The starting design is a 75-residue minibinder modelled against a ricin B lectin domain-containing protein from Pisolithus.

Target sequence: MVADIQSGIYAIINVEAINVCLEILGPQSNFAVIAQPFRSHPNQAWMVHRGVDGTYAISGLHHPLLLNAFPSEHGARVVGMPVTCWWSIENEPGFENIYRLSLAHTYLDLEIANNGGFLLGGPITVGERSGGHNQLWRLQRLSFVVS

Starting binder sequence: LKSAEEWQREMARLLAAAFRKMLGVDLELFRDEDGNLVLESEDGKVRIVFDKDDPDEITIRIPKEYFEKLRRHLQ

Predicted starting complex, target first:
């Protein structure tokens, strides 16, 4: 159930909302993280780094702030912060390429808020595990070969 | 939930649209001899490969000048 995710650069794409992924906003929006259509924008690329204990730190490629939710409770908004937050990544049972991302040592799952009712431009939150597809993600690894 | 092939094709459409919009590069979609889904530019200099055996992997081969144009466009 615990995933073995290679450290690297990923798009974090919701399984139910066609082409919707995590996007970090700039400083004028306090680095809020929202749901937006995937378009290869650098604010939609995330550096996923495996820690020594098998949890993960996730930072923006362009804005090198860490994916964080504080306080650690249902409905907390996900934002980019300079403070490290650790995430557990687990395969959804029955699927090899679908994941839940939870605040480490909790069952507060990364989600599109309001059971997916705010798919475009809506906030990303952590929420109690509900079984909803708004809490299920693909991690699409991006490997650049520049010549 | 979508199959791996459905996800790869959806991603390919998104990347083709993004490359056209941001770089002015048109990419053609096809399957290579090994069965991988591929986006490739007319001159062959941009090539995006969706691995048929590892659906979580996309490899993007791109000339340095296009990569730098992509970075500047993303402000």

The binder's strand 4 pairs with the target's C-terminal strand, with backbone hydrogen bonds running from binder D56 to I62 and from target Q140 to S147. Helix 1 lies across target I13, V15, I18, N19, F38 and R39, while helix 2 covers target F144 and V146 and reaches H41 and P42.

All structures and binding outcomes here come from prediction, with nothing measured. Substitutions are always in the binder, and each variant is compared with the parent, the best design up to that point.

## Variant 1: positions 7 and 74

Changing W to E at position 7 and L to W at position 74 is predicted to impair binding severely. In the parent, W7 of helix 1 rests on target I13, V15 and R138, and L74 of helix 2 on target H41 and P42. The variant cannot be placed reliably, so its contacts are unknown. Glutamate would cover a largely nonpolar patch poorly, and tryptophan might crowd the leucine's site, but either could be responsible.

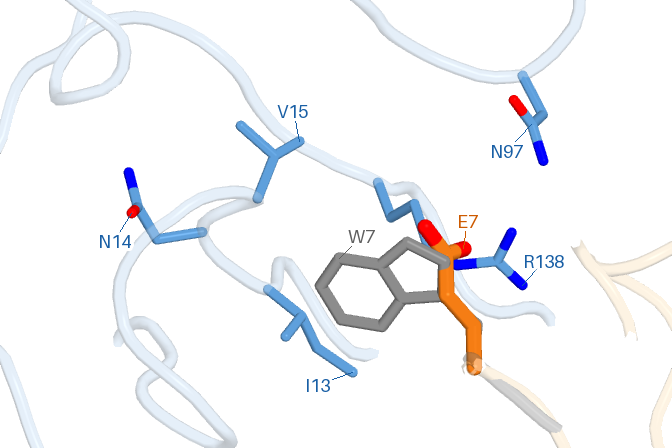
W to E at position 7 near target I13, V15 and R138, with the variant laid onto the parent's pose, the old side chain gray, the new one orange and target residues blue. Throughout, dashed lines are the polar contacts of just the one model drawn; the text counts only contacts that most of the models share.

## Variant 2: position 57

With E to R at position 57, computed binding goes down. The parent's glutamate, on strand 4, forms a salt bridge with target R141 and a hydrogen bond with S143. No dependable pose emerges for the variant, but a plausible cause is repulsion between the new arginine and target R141.

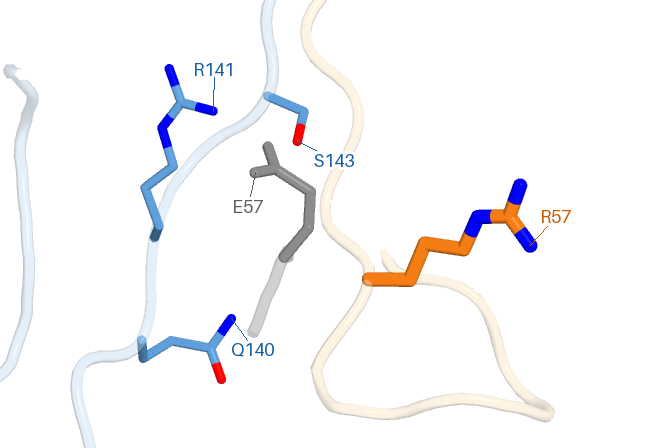
E to R at position 57, with target Q140, R141 and S143.

## Variant 3: positions 1 and 62

L to K at position 1, together with I to L at position 62, sends computed binding sharply down. The parent's N-terminal leucine sits against target V15, F95, I98 and H133, and its I62 pairs through the backbone with target V145 and S147. The variant's placement is uncertain. Lysine may suit the hydrophobic patch badly, or leucine, which favors strands less than isoleucine does, may loosen the pairing.

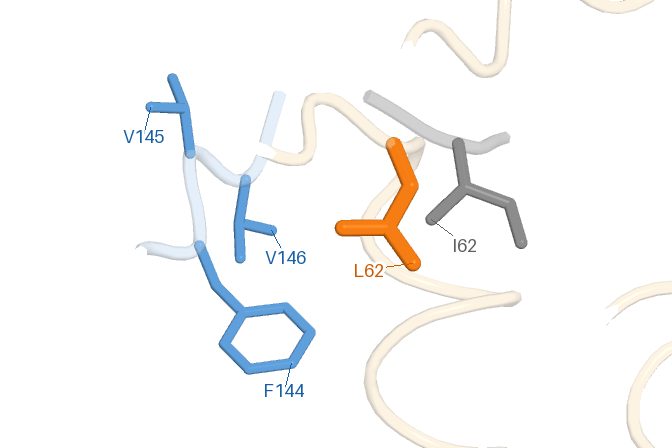
I to L at position 62, beside target F144, V145 and V146.

## Variant 4: positions 57 and 75

Substituting E to Q at position 57 and Q to L at position 75 leaves computed binding about the same. Q57 loses the salt bridge but still lies against target R141 and hydrogen bonds to S143. At the binder's C-terminus, Q75 only grazes target H62, and leucine finds no lasting contact. The salt bridge appears dispensable, so the parent is kept with its glutamate but does not seem to rely on that charge.

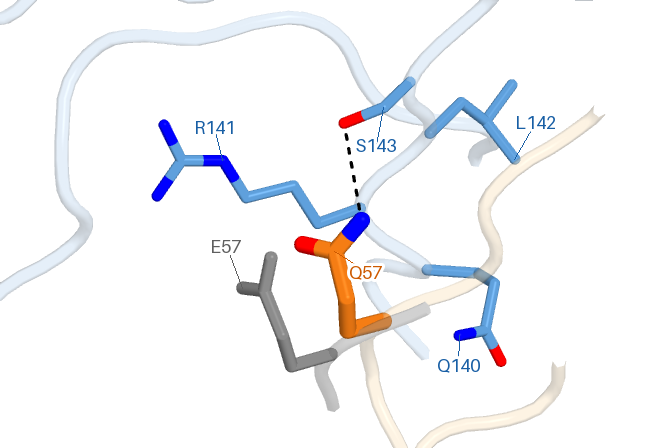
E to Q at position 57, alongside target Q140 to S143.

## Variant 5: positions 7 and 60

The combination of W to R at position 7 and I to M at position 60 is predicted to weaken binding greatly, and it yields no trustworthy pose. Arginine would put a positive charge near target R138 where the ring used to lie. The parent's I60 pairs with target S143 and V145 and rests on F144, a role that flexible methionine may fill less well. The two effects cannot be separated.

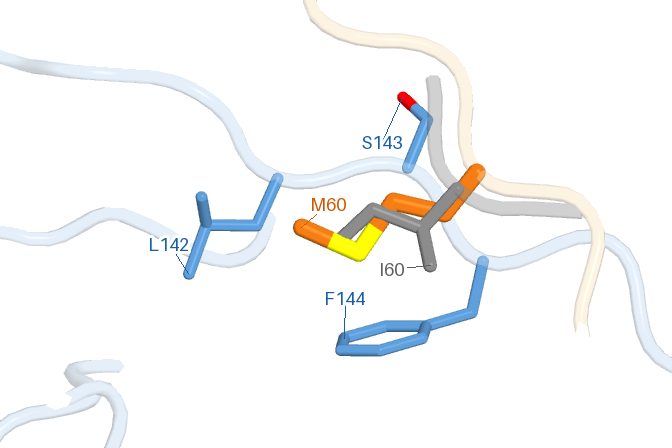
I to M at position 60 near target L142, S143 and F144, with the variant laid onto the parent's pose.

## Variant 6: positions 14 and 57

Computed binding holds roughly steady with L to E at position 14 and E to F at position 57. On helix 1, glutamate only brushes target N19, which leucine had packed against. F57 trades the salt bridge and hydrogen bond for packing on target R141 and S143, suggesting that this site accepts a nonpolar ring. The parent is retained.

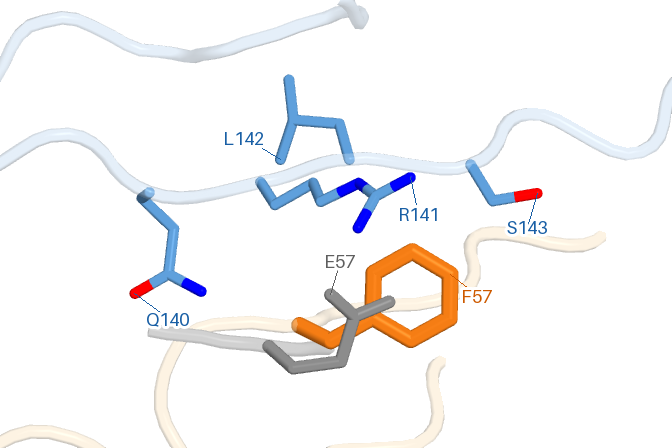
E to F at position 57, alongside target Q140 to S143.

## Variant 7: positions 64 and 67

K to I at position 64 with F to K at position 67 is predicted to impair binding. Both lie in helix 2, where the parent's K64 contacts target V146 and its F67 covers F144 and V146. The model does not settle on a pose. Replacing a ring with a charge over these hydrophobic residues is a likely cost, though the isoleucine may contribute.

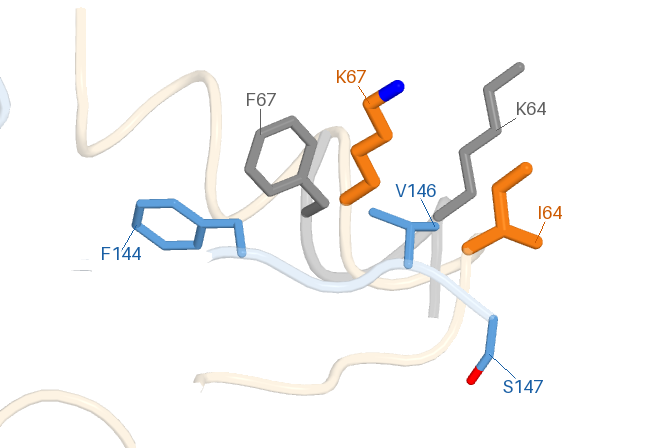
K to I at position 64 and F to K at position 67, with target F144, V146 and S147.

## Variant 8: positions 14 and 15

L to P at position 14 and L to M at position 15 produce no clear change in computed binding. Proline gives up the packing on target N19 and merely skims F38 and R39, while methionine keeps leucine's contact with F38. Proline usually strains a helix, and new contacts elsewhere, including a hydrogen bond from binder D56 to target N97, may offset that. Neither substitution is kept.

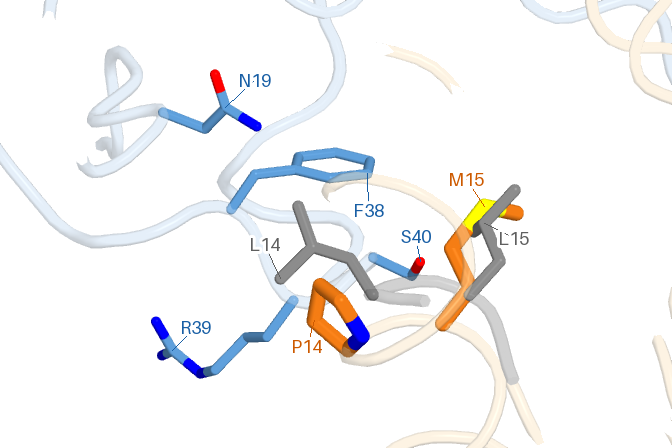
L to P at position 14 and L to M at position 15, with target N19, F38, R39 and S40.

## Variant 9: position 2

For K to R at position 2, computed binding is essentially unchanged. In the N-terminal loop, lysine hardly reaches target I18, whereas arginine packs against it. The charge is conserved, and the added contact seems too peripheral to matter, so lysine stays.

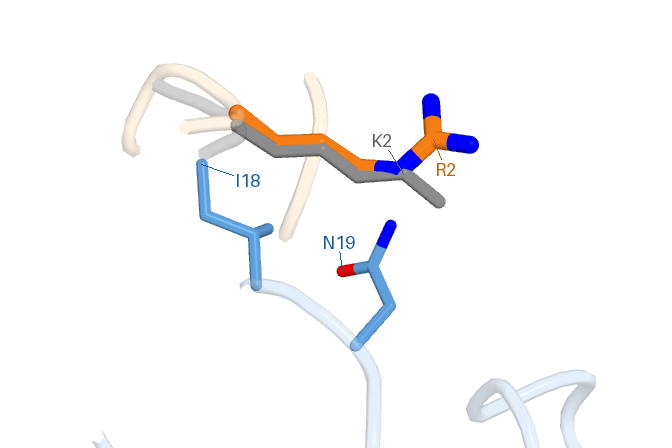
K to R at position 2 near target I18 and N19, with the parent laid onto the variant's pose.

## Variant 10: positions 7 and 64

Computed binding falls when W to L at position 7 accompanies K to S at position 64. The variant has no reliable pose. Leucine is hydrophobic but may be too small to span target I13, V15 and R138, and serine offers little to pack against target V146. Each replacement of W7 so far has come with a predicted loss, though always alongside another substitution.

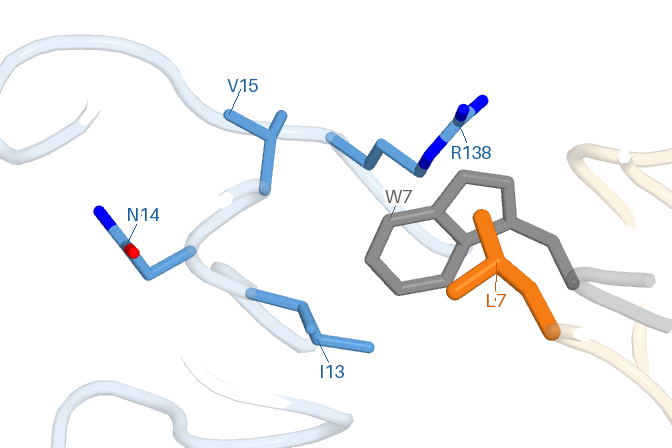
W to L at position 7, with target I13, N14, V15 and R138.

## Variant 11: positions 60 and 63

I to R at position 60 and P to Q at position 63, both on strand 4, bring a large drop in computed binding. The parent's P63 is only marginally in contact with target V146 and S147, whereas I60 sits in the middle of the strand pairing, against F144. With the variant's pose unresolved, a charge forced against F144 is one reasonable explanation, and loss of proline's rigidity is another.

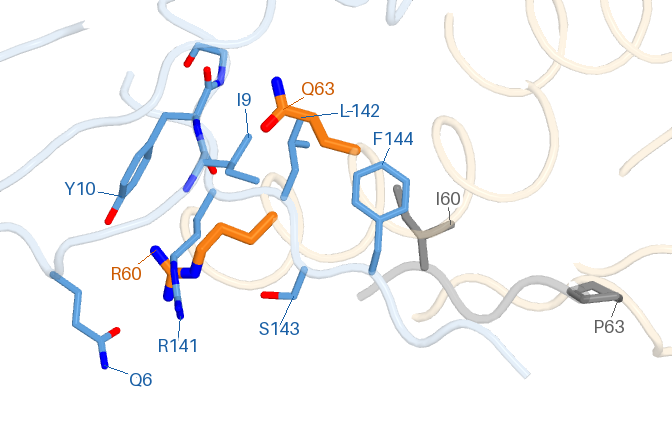
I to R at position 60 and P to Q at position 63, laid onto the parent's pose, with target residues including Y10, L142, S143 and F144.

## Variant 12: position 14

On its own, L to E at position 14 has little effect on computed binding. Glutamate loses the packing on target N19 and makes only glancing contact with F38, while binder L15 gains contact with target S40. Leucine's hydrophobic contact therefore looks expendable, but the acid offers no evident advantage and is not adopted.

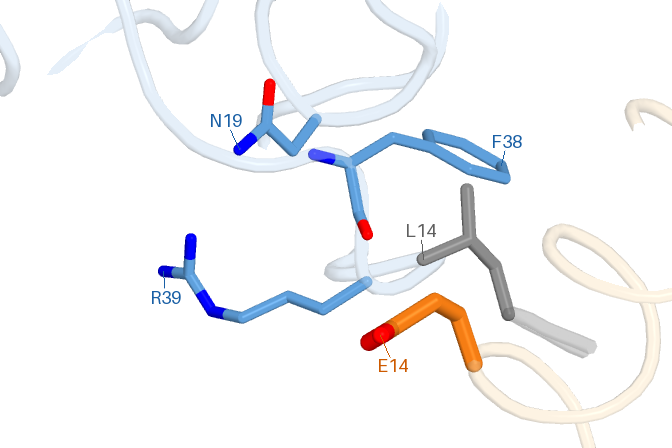
L to E at position 14, with target N19, F38 and R39.

## Variant 13: position 14

L to Q at position 14 is predicted to improve binding. In place of leucine's packing on target N19, glutamine hydrogen bonds to the backbone of target F38. Its amide can donate a hydrogen bond, which the side chains of leucine, proline and charged glutamate cannot, and this may explain the difference. Elsewhere, binder L15 gains contact with target R39 and binder L70 forms a backbone hydrogen bond to H41, while binder E57 loses its bond to S143. This variant becomes the parent.

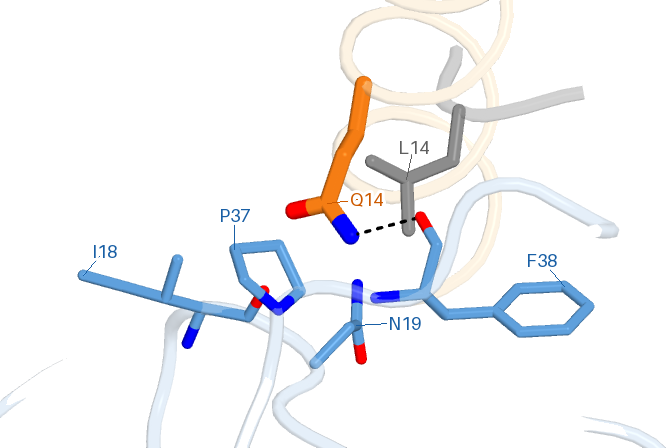
L to Q at position 14, with target I18, N19, P37 and F38.

## Variant 14: positions 70 and 75

Adding L to V at position 70 and Q to R at position 75 lowers computed binding. V70, in helix 2, keeps the backbone hydrogen bond to target H41 and also packs against it. R75 brushes target G26 and S29, where glutamine had no stable partner. These local contacts do not explain the decline. However, binder Q14 loses its bond to target F38 and binder R71 leaves P42, which may reflect a shift in how the helices sit. The parent keeps L70 and Q75.

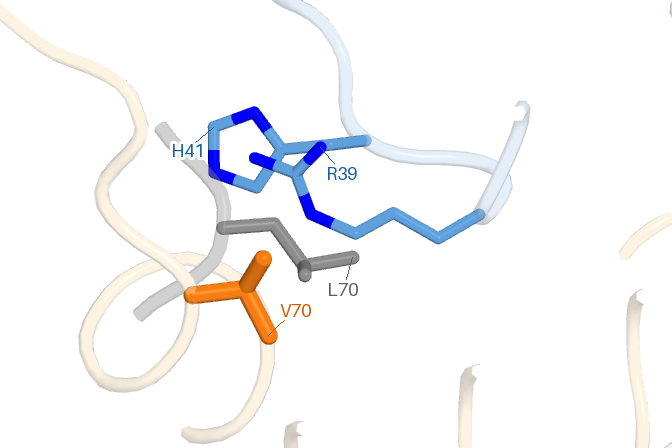
L to V at position 70 near target R39 and H41, with the parent laid onto the variant's pose.

## Variant 15: positions 61 and 67

With R to H at position 61 and F to Y at position 67, computed binding goes up markedly. H61, on strand 4, rests on target V145 as arginine did. Y67 preserves phenylalanine's packing on target P42, F144 and V146, and now also contacts and hydrogen bonds to target H62. Binder Q14 gains a hydrogen bond to target N19 as well. A hydroxyl reaching a polar partner beside a hydrophobic patch is an attractive explanation, but the histidine may share the credit. Both substitutions are carried forward.

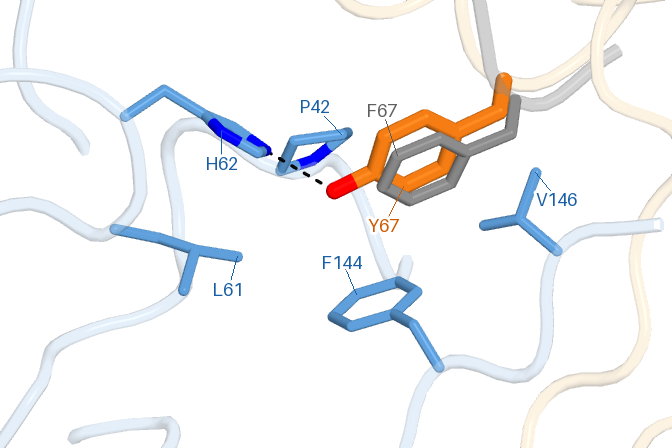
F to Y at position 67, with target P42, L61, H62, F144 and V146.

## Variant 16: positions 19 and 75

F to Y at position 19 plus Q to N at position 75 is predicted to strengthen binding. On helix 1, phenylalanine's packing against target S40 becomes a hydrogen bond from tyrosine, a natural match for a serine. Q75 had scarcely met target P27, and N75 holds no persistent contact. Binder Q14 also gains a bond to the backbone of target I18. The contacts point toward Y19, although it is not tested alone, and both changes enter the parent.

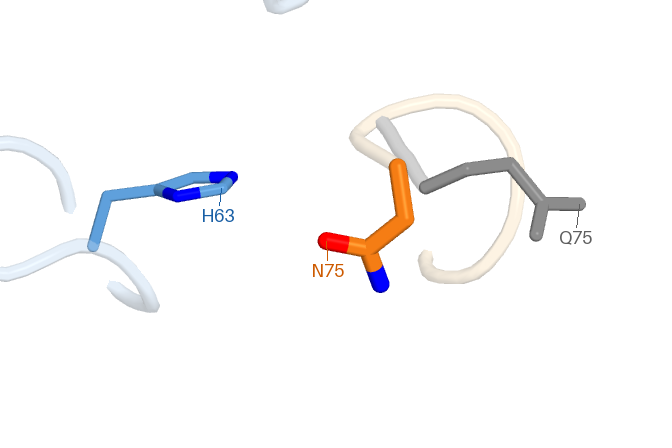
Q to N at position 75, with target H63.

## Variant 17: positions 58 and 64

Computed binding stays near the parent's level with I to W at position 58 and K to Q at position 64. W58, on strand 4, keeps the pairing with target R141 and S143 and extends its packing from Q140 to F38 and L142. Q64 still contacts target V146 but lacks the parent's backbone bond to S147, and binder D54 and D56 lose their links to target R141. The gains and losses may cancel, and the parent stands.

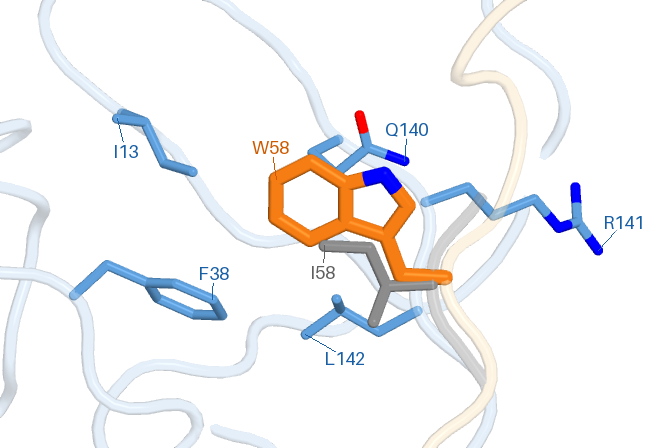
I to W at position 58, with target I13, F38, Q140, R141 and L142.

## Variant 18: positions 57 and 63

E to S at position 57 and P to S at position 63 make no appreciable difference to computed binding. S57 gives up the salt bridge with target R141 and only grazes it and Q140. S63, like proline, stays at the fringe of target V146 and S147. Both strand positions appear tolerant of serine, and neither change is kept.

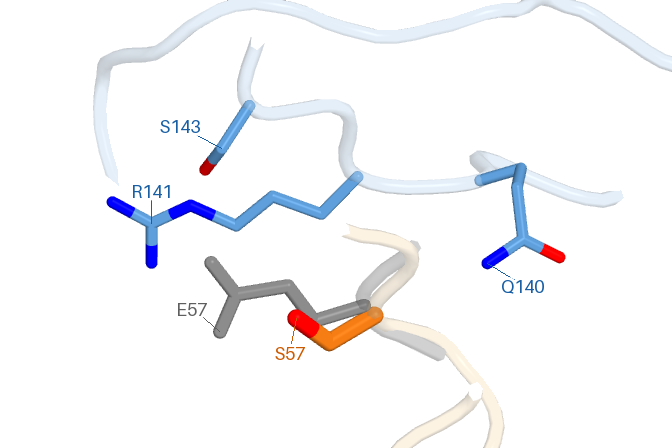
E to S at position 57, with target Q140, R141 and S143.

## The resulting design

The best design is variant 16, which has a confidently modelled interface and far better predicted binding than the start. It carries L to Q at position 14, F to Y at position 19, R to H at position 61, F to Y at position 67 and Q to N at position 75.

Final binder sequence: LKSAEEWQREMARQLAAAYRKMLGVDLELFRDEDGNLVLESEDGKVRIVFDKDDPDEITIHIPKEYYEKLRRHLN

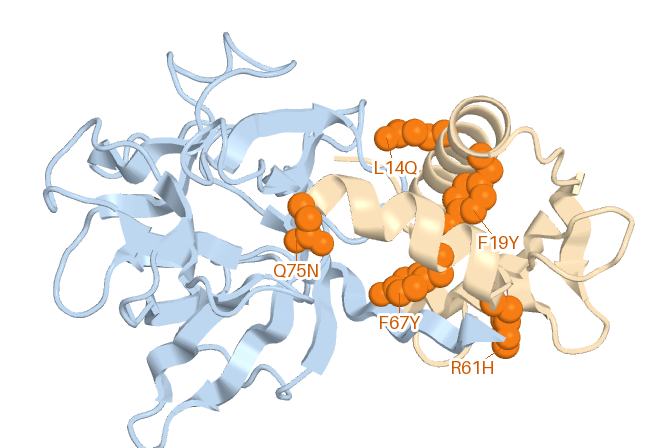
The whole final complex, with the target pale blue, the binder pale orange and side chains that differ from the start as orange spheres.

## What the target favors

The predictions favor a binder strand paired with target Q140 to S147, with isoleucine at positions 60 and 62 packing on target F144 and V146. They also favor keeping binder L1 on target V15, F95 and I98, W7 over I13 and R138, and hydrophobic residues at positions 11 and 15 against F38. This support comes from contacts and paired substitutions, so individual contributions remain uncertain.

Around that core, the predicted gains accompany uncharged hydrogen-bonding side chains. Glutamine at position 14, the one gain isolated by a single substitution, reaches target N19 and the backbones of I18 and F38. Tyrosine at position 67 covers the hydrophobic patch while bonding to target H62, and tyrosine at position 19 meets target S40.

Position 57 accepts glutamate, glutamine, phenylalanine or serine, but the predictions disfavor arginine there, next to target R141. They also argue against charged residues at positions 1, 7, 60 and 67, and give little reason to pursue extra contacts through positions 2 and 75.